# Reshaping a nanobody against an SCP2 domain protein

The target was an SCP2 domain-containing protein from the bacterial family Streptomycetaceae, and the binder was a 125-residue nanobody.

Target sequence: MSLSSAHVTEAVAAAAEKSPEWRAAGATVRLVLTDLDTEVTLDAEGRPTTEEPAQVLRVSWSDLRDLTAGRRSFLRTVTSKRLSARGPVMQTFAVGQALATLSLDH

Starting nanobody: EVQLLESGGGEVQPGGSLRLSCAASGFTISGRIMSWYRQAPGKQREWVSTIFTNGNTFYAESVKGRFTISRDNAKNTLYLQMSSLRAEDTAVYYCAKLELKDEYYLDADGLKIYWGQGTLVTVKP

This is the structural model for those sequences.
């Protein structure tokens, strides 16, 4: 397995597990990291799962880091064509706000 | 034409309360997705709260338990009741109407946002 891919997916899962916003969004989410050609599916507790996701978000790893660092808002990330999502859109906004709170920087 | 006019901003002491109003014209607020955003000096505009077509409400973690979004369909007006105000709540608050092309797919092409002019809230030190 790719060491880079494993580290990225582990970092996202660990951050999601610590996020009350992620838990409050209450969704199983697949994050498709478009620049790394990898994906991770996380349940509402931030744990990797094989369940079918209610939400599928497509975003580059670099844009996800900009979002989590506060350099760009979730709304701006969508309107600048950096993120798209499939799933009930009400839930997408909750997931997007939760993404913005993740601590991904080392 | 869609118009959103915020009011109710002002100066308040820490721990105080304010109610913001957003009078909508050119559309009926019921059955629409309406939001509040805020922008502090030198910062990007950030999401505060959304009320969906079915009446479900959502809040940024930083305001949860202190702010309440609501609407009065008869007055065609959106509200934000703010309590337990803190210095970090100081910002220009904006009302927004969000239009979605699809209930199950979100991207840049499917999202249109109409902004109000903003109302300033200052929480004194």
């Amino acid at each position: 397995m790719s060491l880079s891919s494993a580290h990225v997916t582990e970092a996202v899962a660990a951050a999601a597990e610590k996020s009350p916003e992620w838990r409050a969004a209450g969704a199983t989410v697949r994050l498709v990291l478009t620049d790394l050609d990898t994906e991770v599916t996380l349940d509402a507790e931030g744990r990797p799962t094989t369940e079918e996701p209610a939400q599928v978000l497509r975003v580059s790893w670099s844009d996800l880091r900009d979002l989590t660092a506060g350099r760009r808002s979730f709304l701006r990330t969508v309107t600048s064509k950096r993120l798209s999502a499939r799933g009930p859109v009400m839930q997408t906004f909750a997931v997007g706000q939760a993404l913005a709170t993740l601590s991904l920087d080392h | 034409e869609v118009q959103l006019l915020e009011s109710g901003g002002g100066e308040v002491q820490p721990g105080g309360s304010l109610r913001l109003s957003c009078a909508a014209s050119g559309f009926t607020i019921s059955g629409r997705i309406m939001s509040w955003y805020r922008q502090a000096p030198g910062k990007q505009r950030e999401w505060v709260s959304t009320i969906f077509t079915n009446g479900n409400t959502f809040y940024a973690e930083s305001v949860k338990g202190r702010f309440t979004i609501s609407r009065d369909n008869a007055k065609n007006t959106l509200y934000l009741q703010m309590s337990s105000l803190r210095a970090e709540d100081t910002a220009v608050y904006y009302c927004a109407k969000l239009e979605l092309k699809d209930e199950y797919y979100l991207d840049a092409d499917g999202l249109k946002i109409y902004w109000g002019q903003g109302t300033l809230v200052t929480v004194k030190p």

The site combined a strand and loop, running from S84 to P88, with helical surfaces around L75 and F93. The nanobody's CDR3 loop lay along the strand, while its CDR2 loop and framework met the helices. Residues are numbered sequentially along each chain, not by an antibody scheme.

Every structure and effect on binding here was computed, not measured. Each trial made replacements in the best design so far, called the parent sequence, and only improvements were carried forward.

## Trial 1: Y104F

Y104F left predicted target engagement comparable to that of the parent sequence. Both residues at this CDR3 position rested against target G87 and P88 and formed a backbone hydrogen bond with G87, so the tyrosine hydroxyl seemed dispensable.

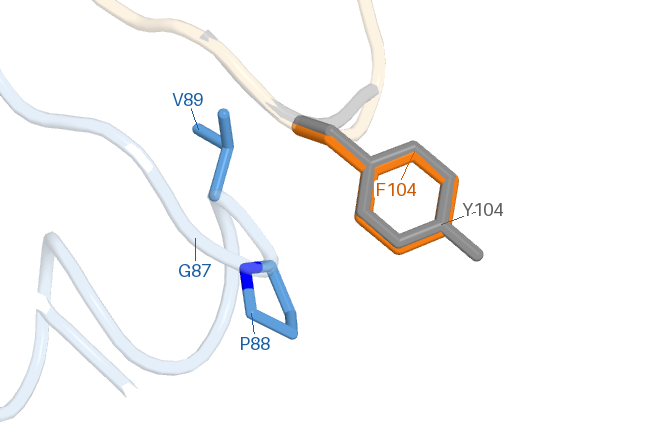
Y104F beside target G87, P88 and V89, with the old side chain gray, the new one orange and the target blue. Each close-up shows one of several predicted models, with close polar atoms joined by dashes; some don't hold up in repeat predictions, and the text doesn't count them.

## Trial 2: Y105W, L106K and A108F

In terms of predicted binding, Y105W, L106K and A108F together were a large step backward. In the parent's CDR3, Y105 lay along the target strand, L106 sat among target F74, V78, V89 and T92, and A108 touched target T79 and K81. The variant could not be placed reliably. Burying a charged lysine in a mostly nonpolar pocket is a plausible cause, but it was not tested alone.

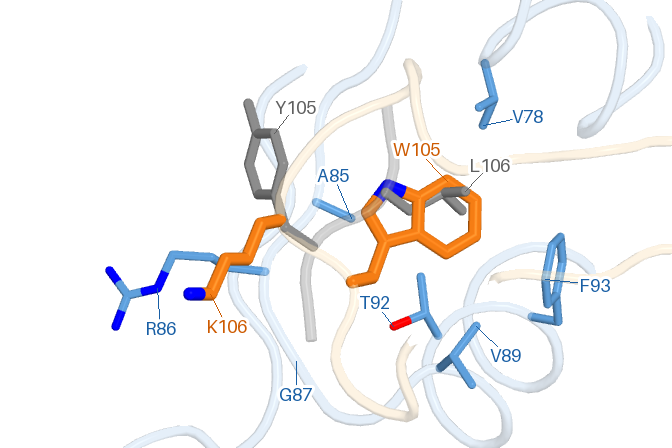
Y105W and L106K, with target residues including V78, R86, V89 and T92.

## Trial 3: L106I, A108Y and I113M

The computed verdict on L106I, A108Y and I113M was reduced binding. Binder I106 kept the backbone bond to target A85 but traded contact with F74 for F93. Binder Y108 and M113 touched the same residues as their predecessors. Isoleucine branches closer to the backbone and may fit the pocket less well, though any of the replacements could have contributed.

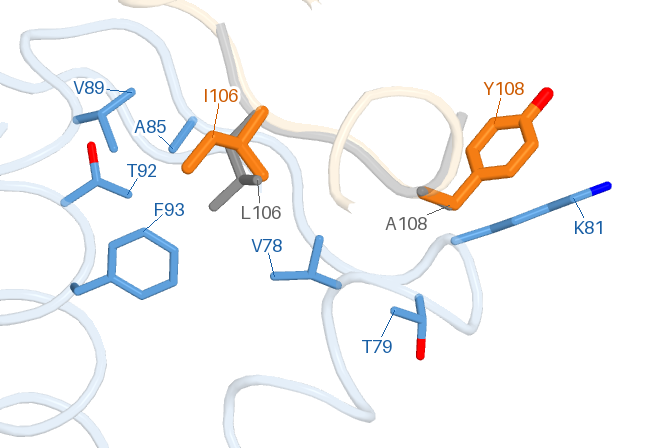
L106I and A108Y, with target residues including V78, T79, K81 and F93.

## Trial 4: L111Q

L111Q reduced predicted engagement relative to the parent sequence. This CDR3 leucine only grazed target L75, V78 and T79, whereas glutamine settled against T79. Elsewhere, binder F52 lost target M90 and binder D107 lost target S84, although new contacts included a salt bridge from binder K64 to target E21. A polar amide may be a poor cover for this largely nonpolar helix face.

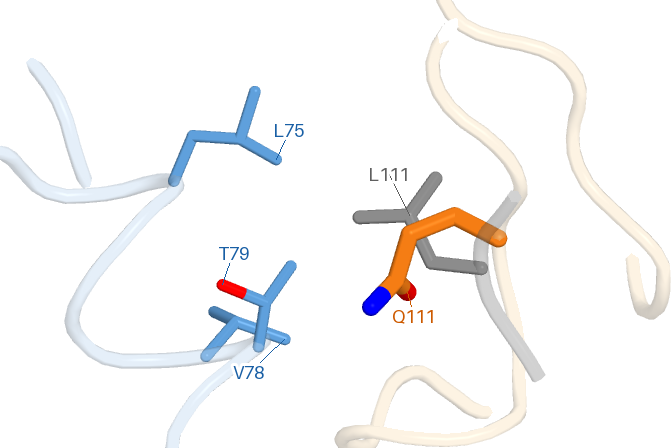
L111Q beside target L75, V78 and T79.

## Trial 5: N56F

For modelled binding, N56F was neither a gain nor a loss. Neither residue at this CDR2 position made lasting contact with the target, so the added ring apparently found nothing to grip.

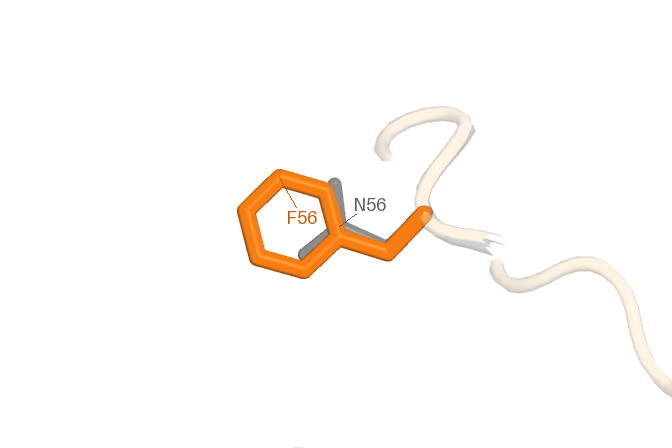
N56F, with the old binder overlaid on the new pose and no target residue near enough to draw.

## Trial 6: E103D

The verdict on E103D was essentially unchanged predicted binding. This CDR3 residue bonded to target V89 backbone to backbone, which the shorter acid did too. New contacts elsewhere, including binder L111 against target L75 and T79, brought no clear benefit.

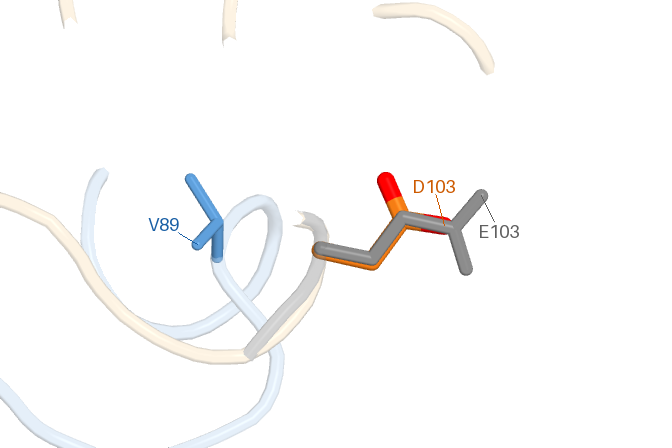
E103D beside target V89.

## Trial 7: L98E

With L98E, predicted engagement fell below that of the parent sequence. Leucine, near the start of CDR3, had leaned on target F93. Glutamate touched target L75 instead, while binder L100 picked up F93 and binder D107 lost target S84. The likely cost was stripping water from a charge among hydrophobic neighbours.

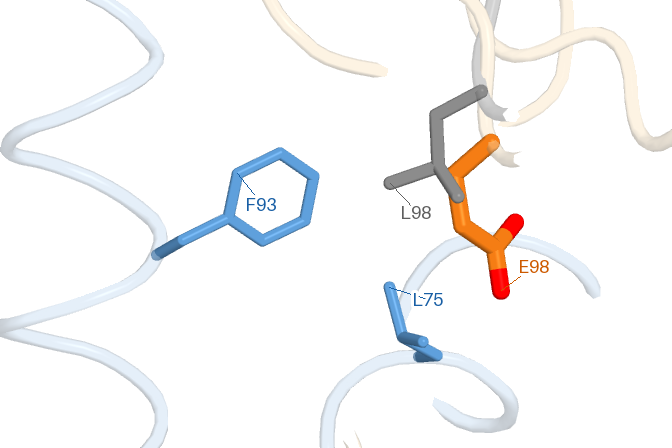
L98E with target L75 and F93.

## Trial 8: L106I, A108F and L111I

In terms of computed binding, L106I, A108F and L111I were a step backward. Binder F108 added a backbone bond to target V78, and binder I111 sat more firmly on target L75, V78 and T79, but I106 again gave up target F74 for F93. As in trial 3, isoleucine at 106 came with an aromatic at 108, so their effects could not be separated.

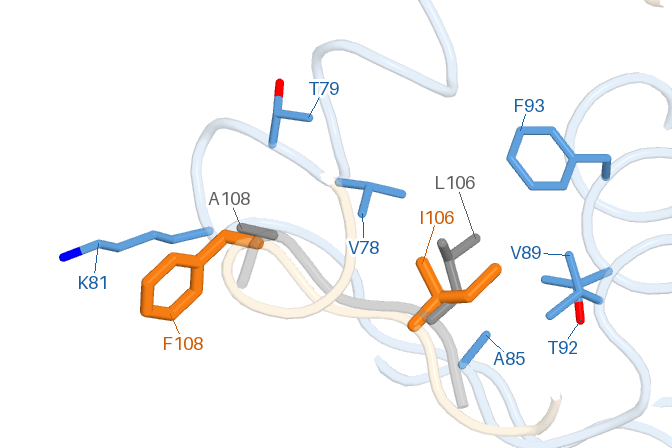
L106I and A108F, with target residues including V78, T79, K81 and F93.

## Trial 9: Y105F

The prediction for Y105F was binding much like the parent's. Phenylalanine covered target S84, A85 and R86 just as tyrosine had, suggesting that the hydroxyl added little.

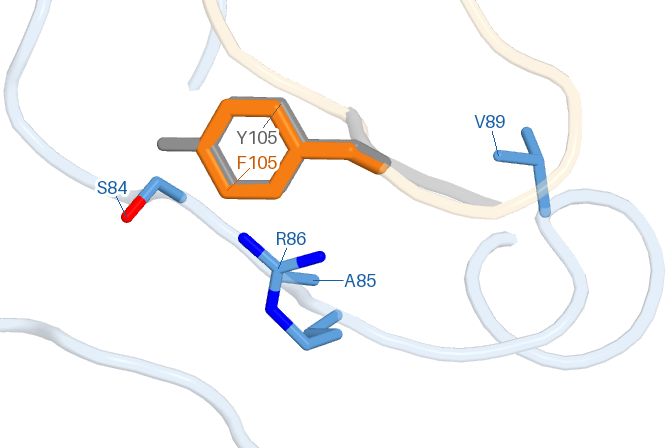
Y105F with target S84, A85, R86 and V89.

## Trial 10: D107V

D107V kept modelled engagement level with the parent sequence. Aspartate and valine both touched target S84, so this CDR3 position did not appear to need a negative charge.

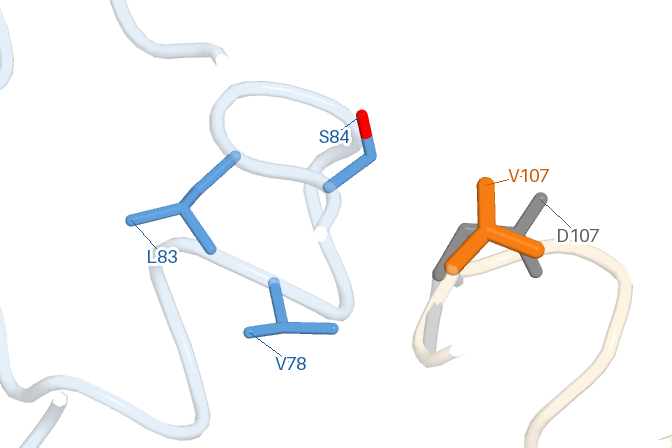
D107V with target V78, L83 and S84.

## Trial 11: Y104I, Y105H and L106N

Y104I, Y105H and L106N set predicted binding back. Binder I104 and H105 both leaned on target R86, giving up the tyrosines' wider coverage of the strand and loop. Binder N106 made hydrogen bonds to target G87 and T92 but no longer reached F74 or V78. The new bonds may not have repaid the lost packing, though no single replacement could be blamed.

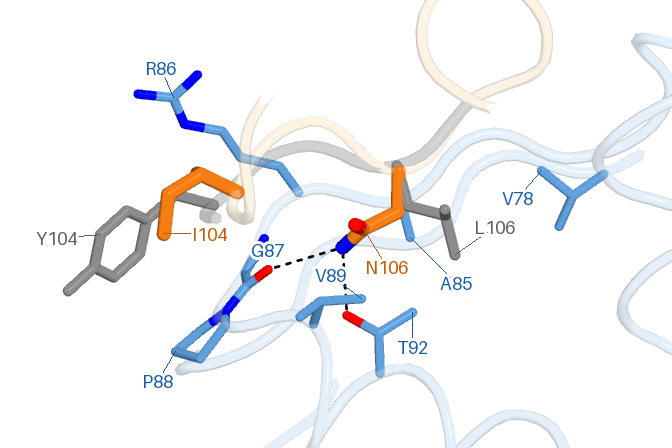
L106N and Y104I, with target residues including V78, R86, G87 and T92.

## Trial 12: Y104S

The computed verdict on Y104S was no real change in binding. Serine lost the ring's contacts with target G87 and P88 but preserved the backbone bond to G87. The ring itself therefore looked optional.

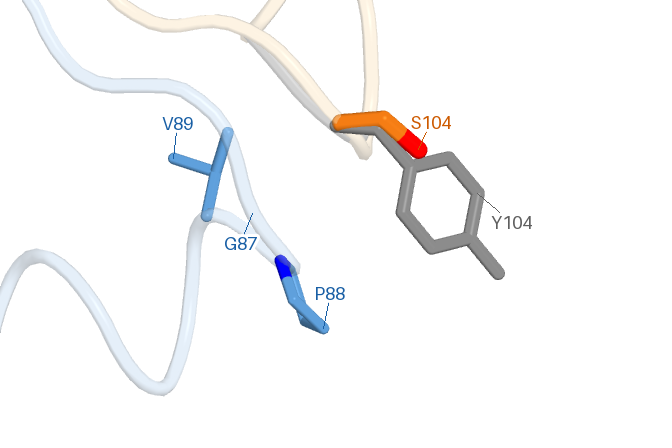
Y104S beside target G87, P88 and V89.

## Trial 13: L98I

Predicted engagement with L98I was comparable to that of the parent sequence. Isoleucine stayed against target F93, and binder L111 gained contact with target V78 and T79. Alongside L98E, this suggested that nonpolar character mattered more here than exact shape.

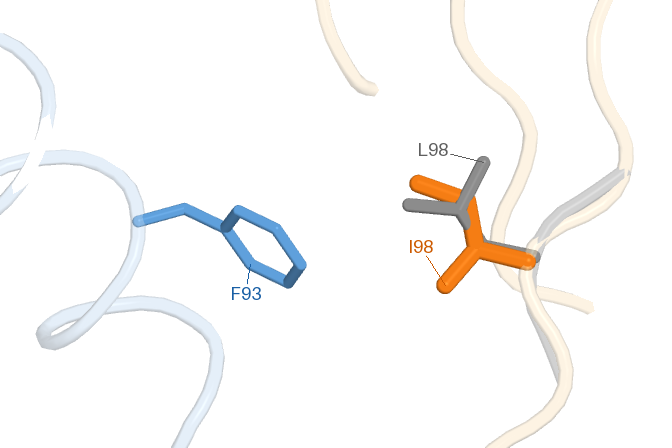
L98I beside target F93.

## Trial 14: L106Q

In terms of expected binding, L106Q neither gained nor lost ground. Glutamine kept the bond to target A85 and contact with V89, but let go of F74, V78 and T92. Gains elsewhere may have compensated: binder T50 met target F93, and binder A108 and L111 engaged target V78. The position could evidently tolerate a neutral polar residue.

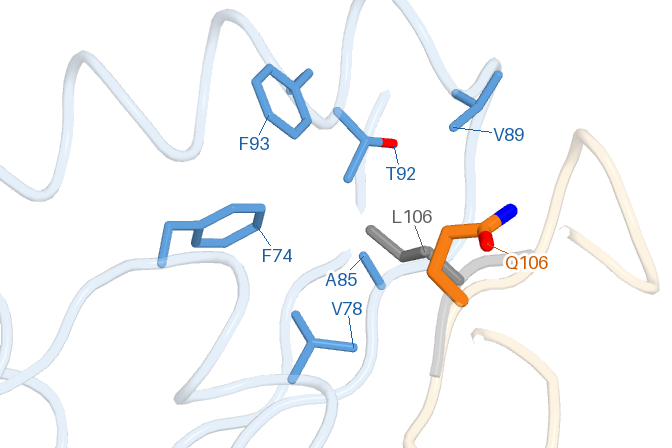
L106Q with target F74, V78, A85, V89, T92 and F93.

## Trial 15: Y105P

The verdict on Y105P was weaker predicted binding. Proline only brushed the strand that tyrosine had covered, and the backbone bonds from binder E103 to target V89 and binder Y104 to target G87 disappeared. Its constrained backbone probably pulled this stretch of CDR3 out of alignment.

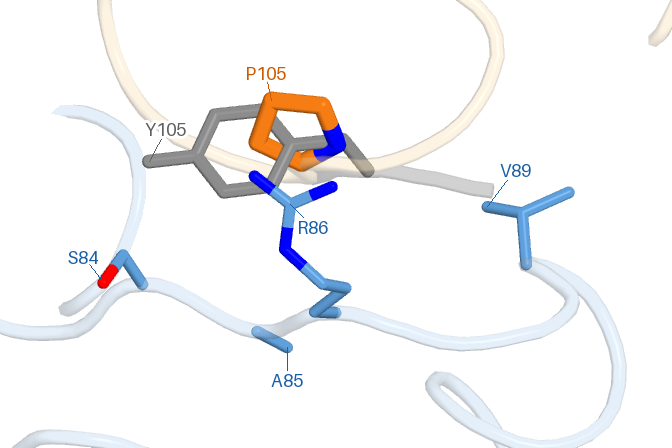
Y105P with target S84, A85, R86 and V89.

## Trial 16: Y104N

Y104N improved predicted engagement and became part of the parent sequence. Asparagine kept the backbone bond to target G87 while shedding the ring's packing. Elsewhere, the backbone of binder Y59 gained a hydrogen bond to target Q97, and binder L111 met target L75. Serine had made the same local contact without a benefit, so the contacts at 104 did not explain the gain.

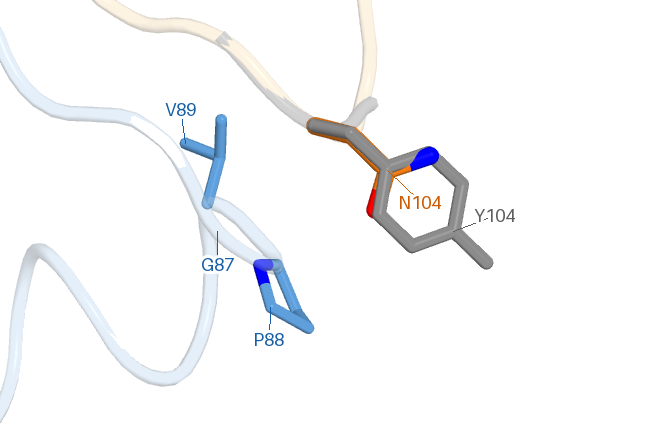
Y104N beside target G87, P88 and V89.

## Trial 17: L106F

For modelled binding, L106F was an improvement over the parent sequence, and it was carried forward with Y104N. Phenylalanine retained target F74, V78, V89 and T92 and added packing with L75 and A85, while losing F93, which leucine touched in this parent. Its backbone bond moved from target A85 to G87, and binder N104 gained one to target V89, although the Y59 bond to target Q97 was lost. The larger, flat ring plausibly filled the nonpolar pocket more completely.

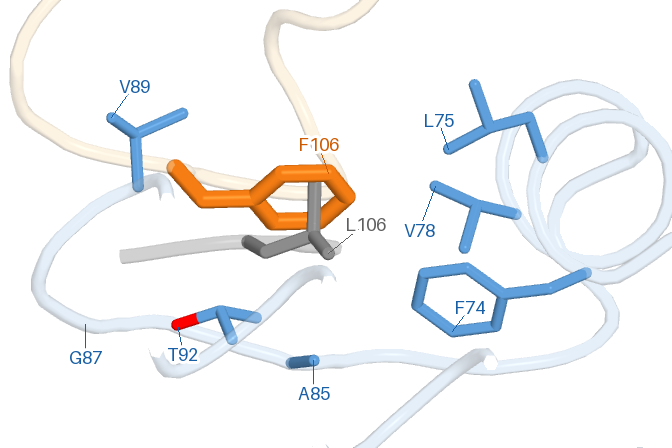
L106F, with the old binder overlaid on the new pose and target residues including F74, L75, V78 and V89.

## Trial 18: R32S, N56G and D107S

The computed verdict on R32S, N56G and D107S was improved binding, and all were kept. Binder position 32, in CDR1, had no stable target contact before or after. Binder G56 only skimmed target M90, which N56 had touched in this parent. Binder S107 rested on target S84, whereas D107 had formed a salt bridge with target R86.

The whole pose also shifted. Framework Q44 and R45 engaged target R76, framework W47 reached target L75, and binder E61 no longer sat close to the similarly charged target E21. That repositioning may explain the gain, but no replacement could be credited individually.

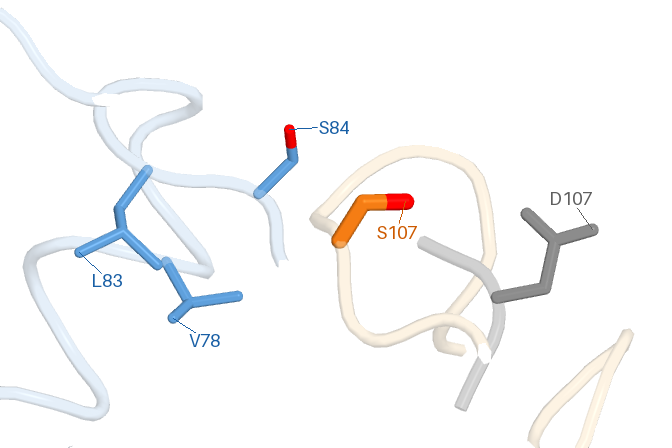
D107S with target V78, L83 and S84, the old binder overlaid on the new pose.

## The resulting design

The best design carried R32S, N56G, Y104N, L106F and D107S. Its predicted binding was far better than the starting nanobody's, and its interface was modelled with confidence.

Final sequence: EVQLLESGGGEVQPGGSLRLSCAASGFTISGSIMSWYRQAPGKQREWVSTIFTNGGTFYAESVKGRFTISRDNAKNTLYLQMSSLRAEDTAVYYCAKLELKDENYFSADGLKIYWGQGTLVTVKP

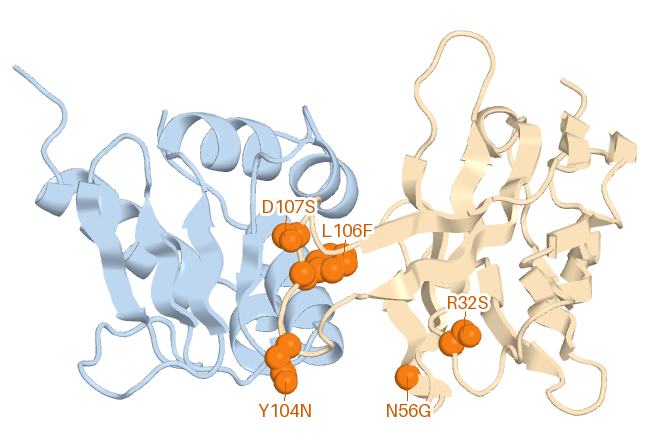
The final complex, with the target pale blue, the binder pale orange and side chains that differ from the start as orange spheres.

## What this target wants from a binder

The predictions favored a CDR3 that paired its backbone with the target's, ending with binder E103, N104 and F106 bonded to target V89, G87 and A85, respectively. Position 106 supplied the central side chain, and phenylalanine did best in the pocket lined by target F74, L75, V78, V89, T92 and F93. Asparagine was preferred at binder 104, either tyrosine or phenylalanine served at 105, and 107 needed no charge.

Around that core, the favored design placed the binder's aromatic W47, F52 and F58 against the target helix bearing M90 and F93, though these positions were never varied.

The predictions argued against proline at binder 105, glutamate at 98 and glutamine at 111. Lysine, isoleucine or asparagine at 106 and aromatics at 108 appeared only in combinations that fared worse, so they warrant caution, with their individual effects unresolved.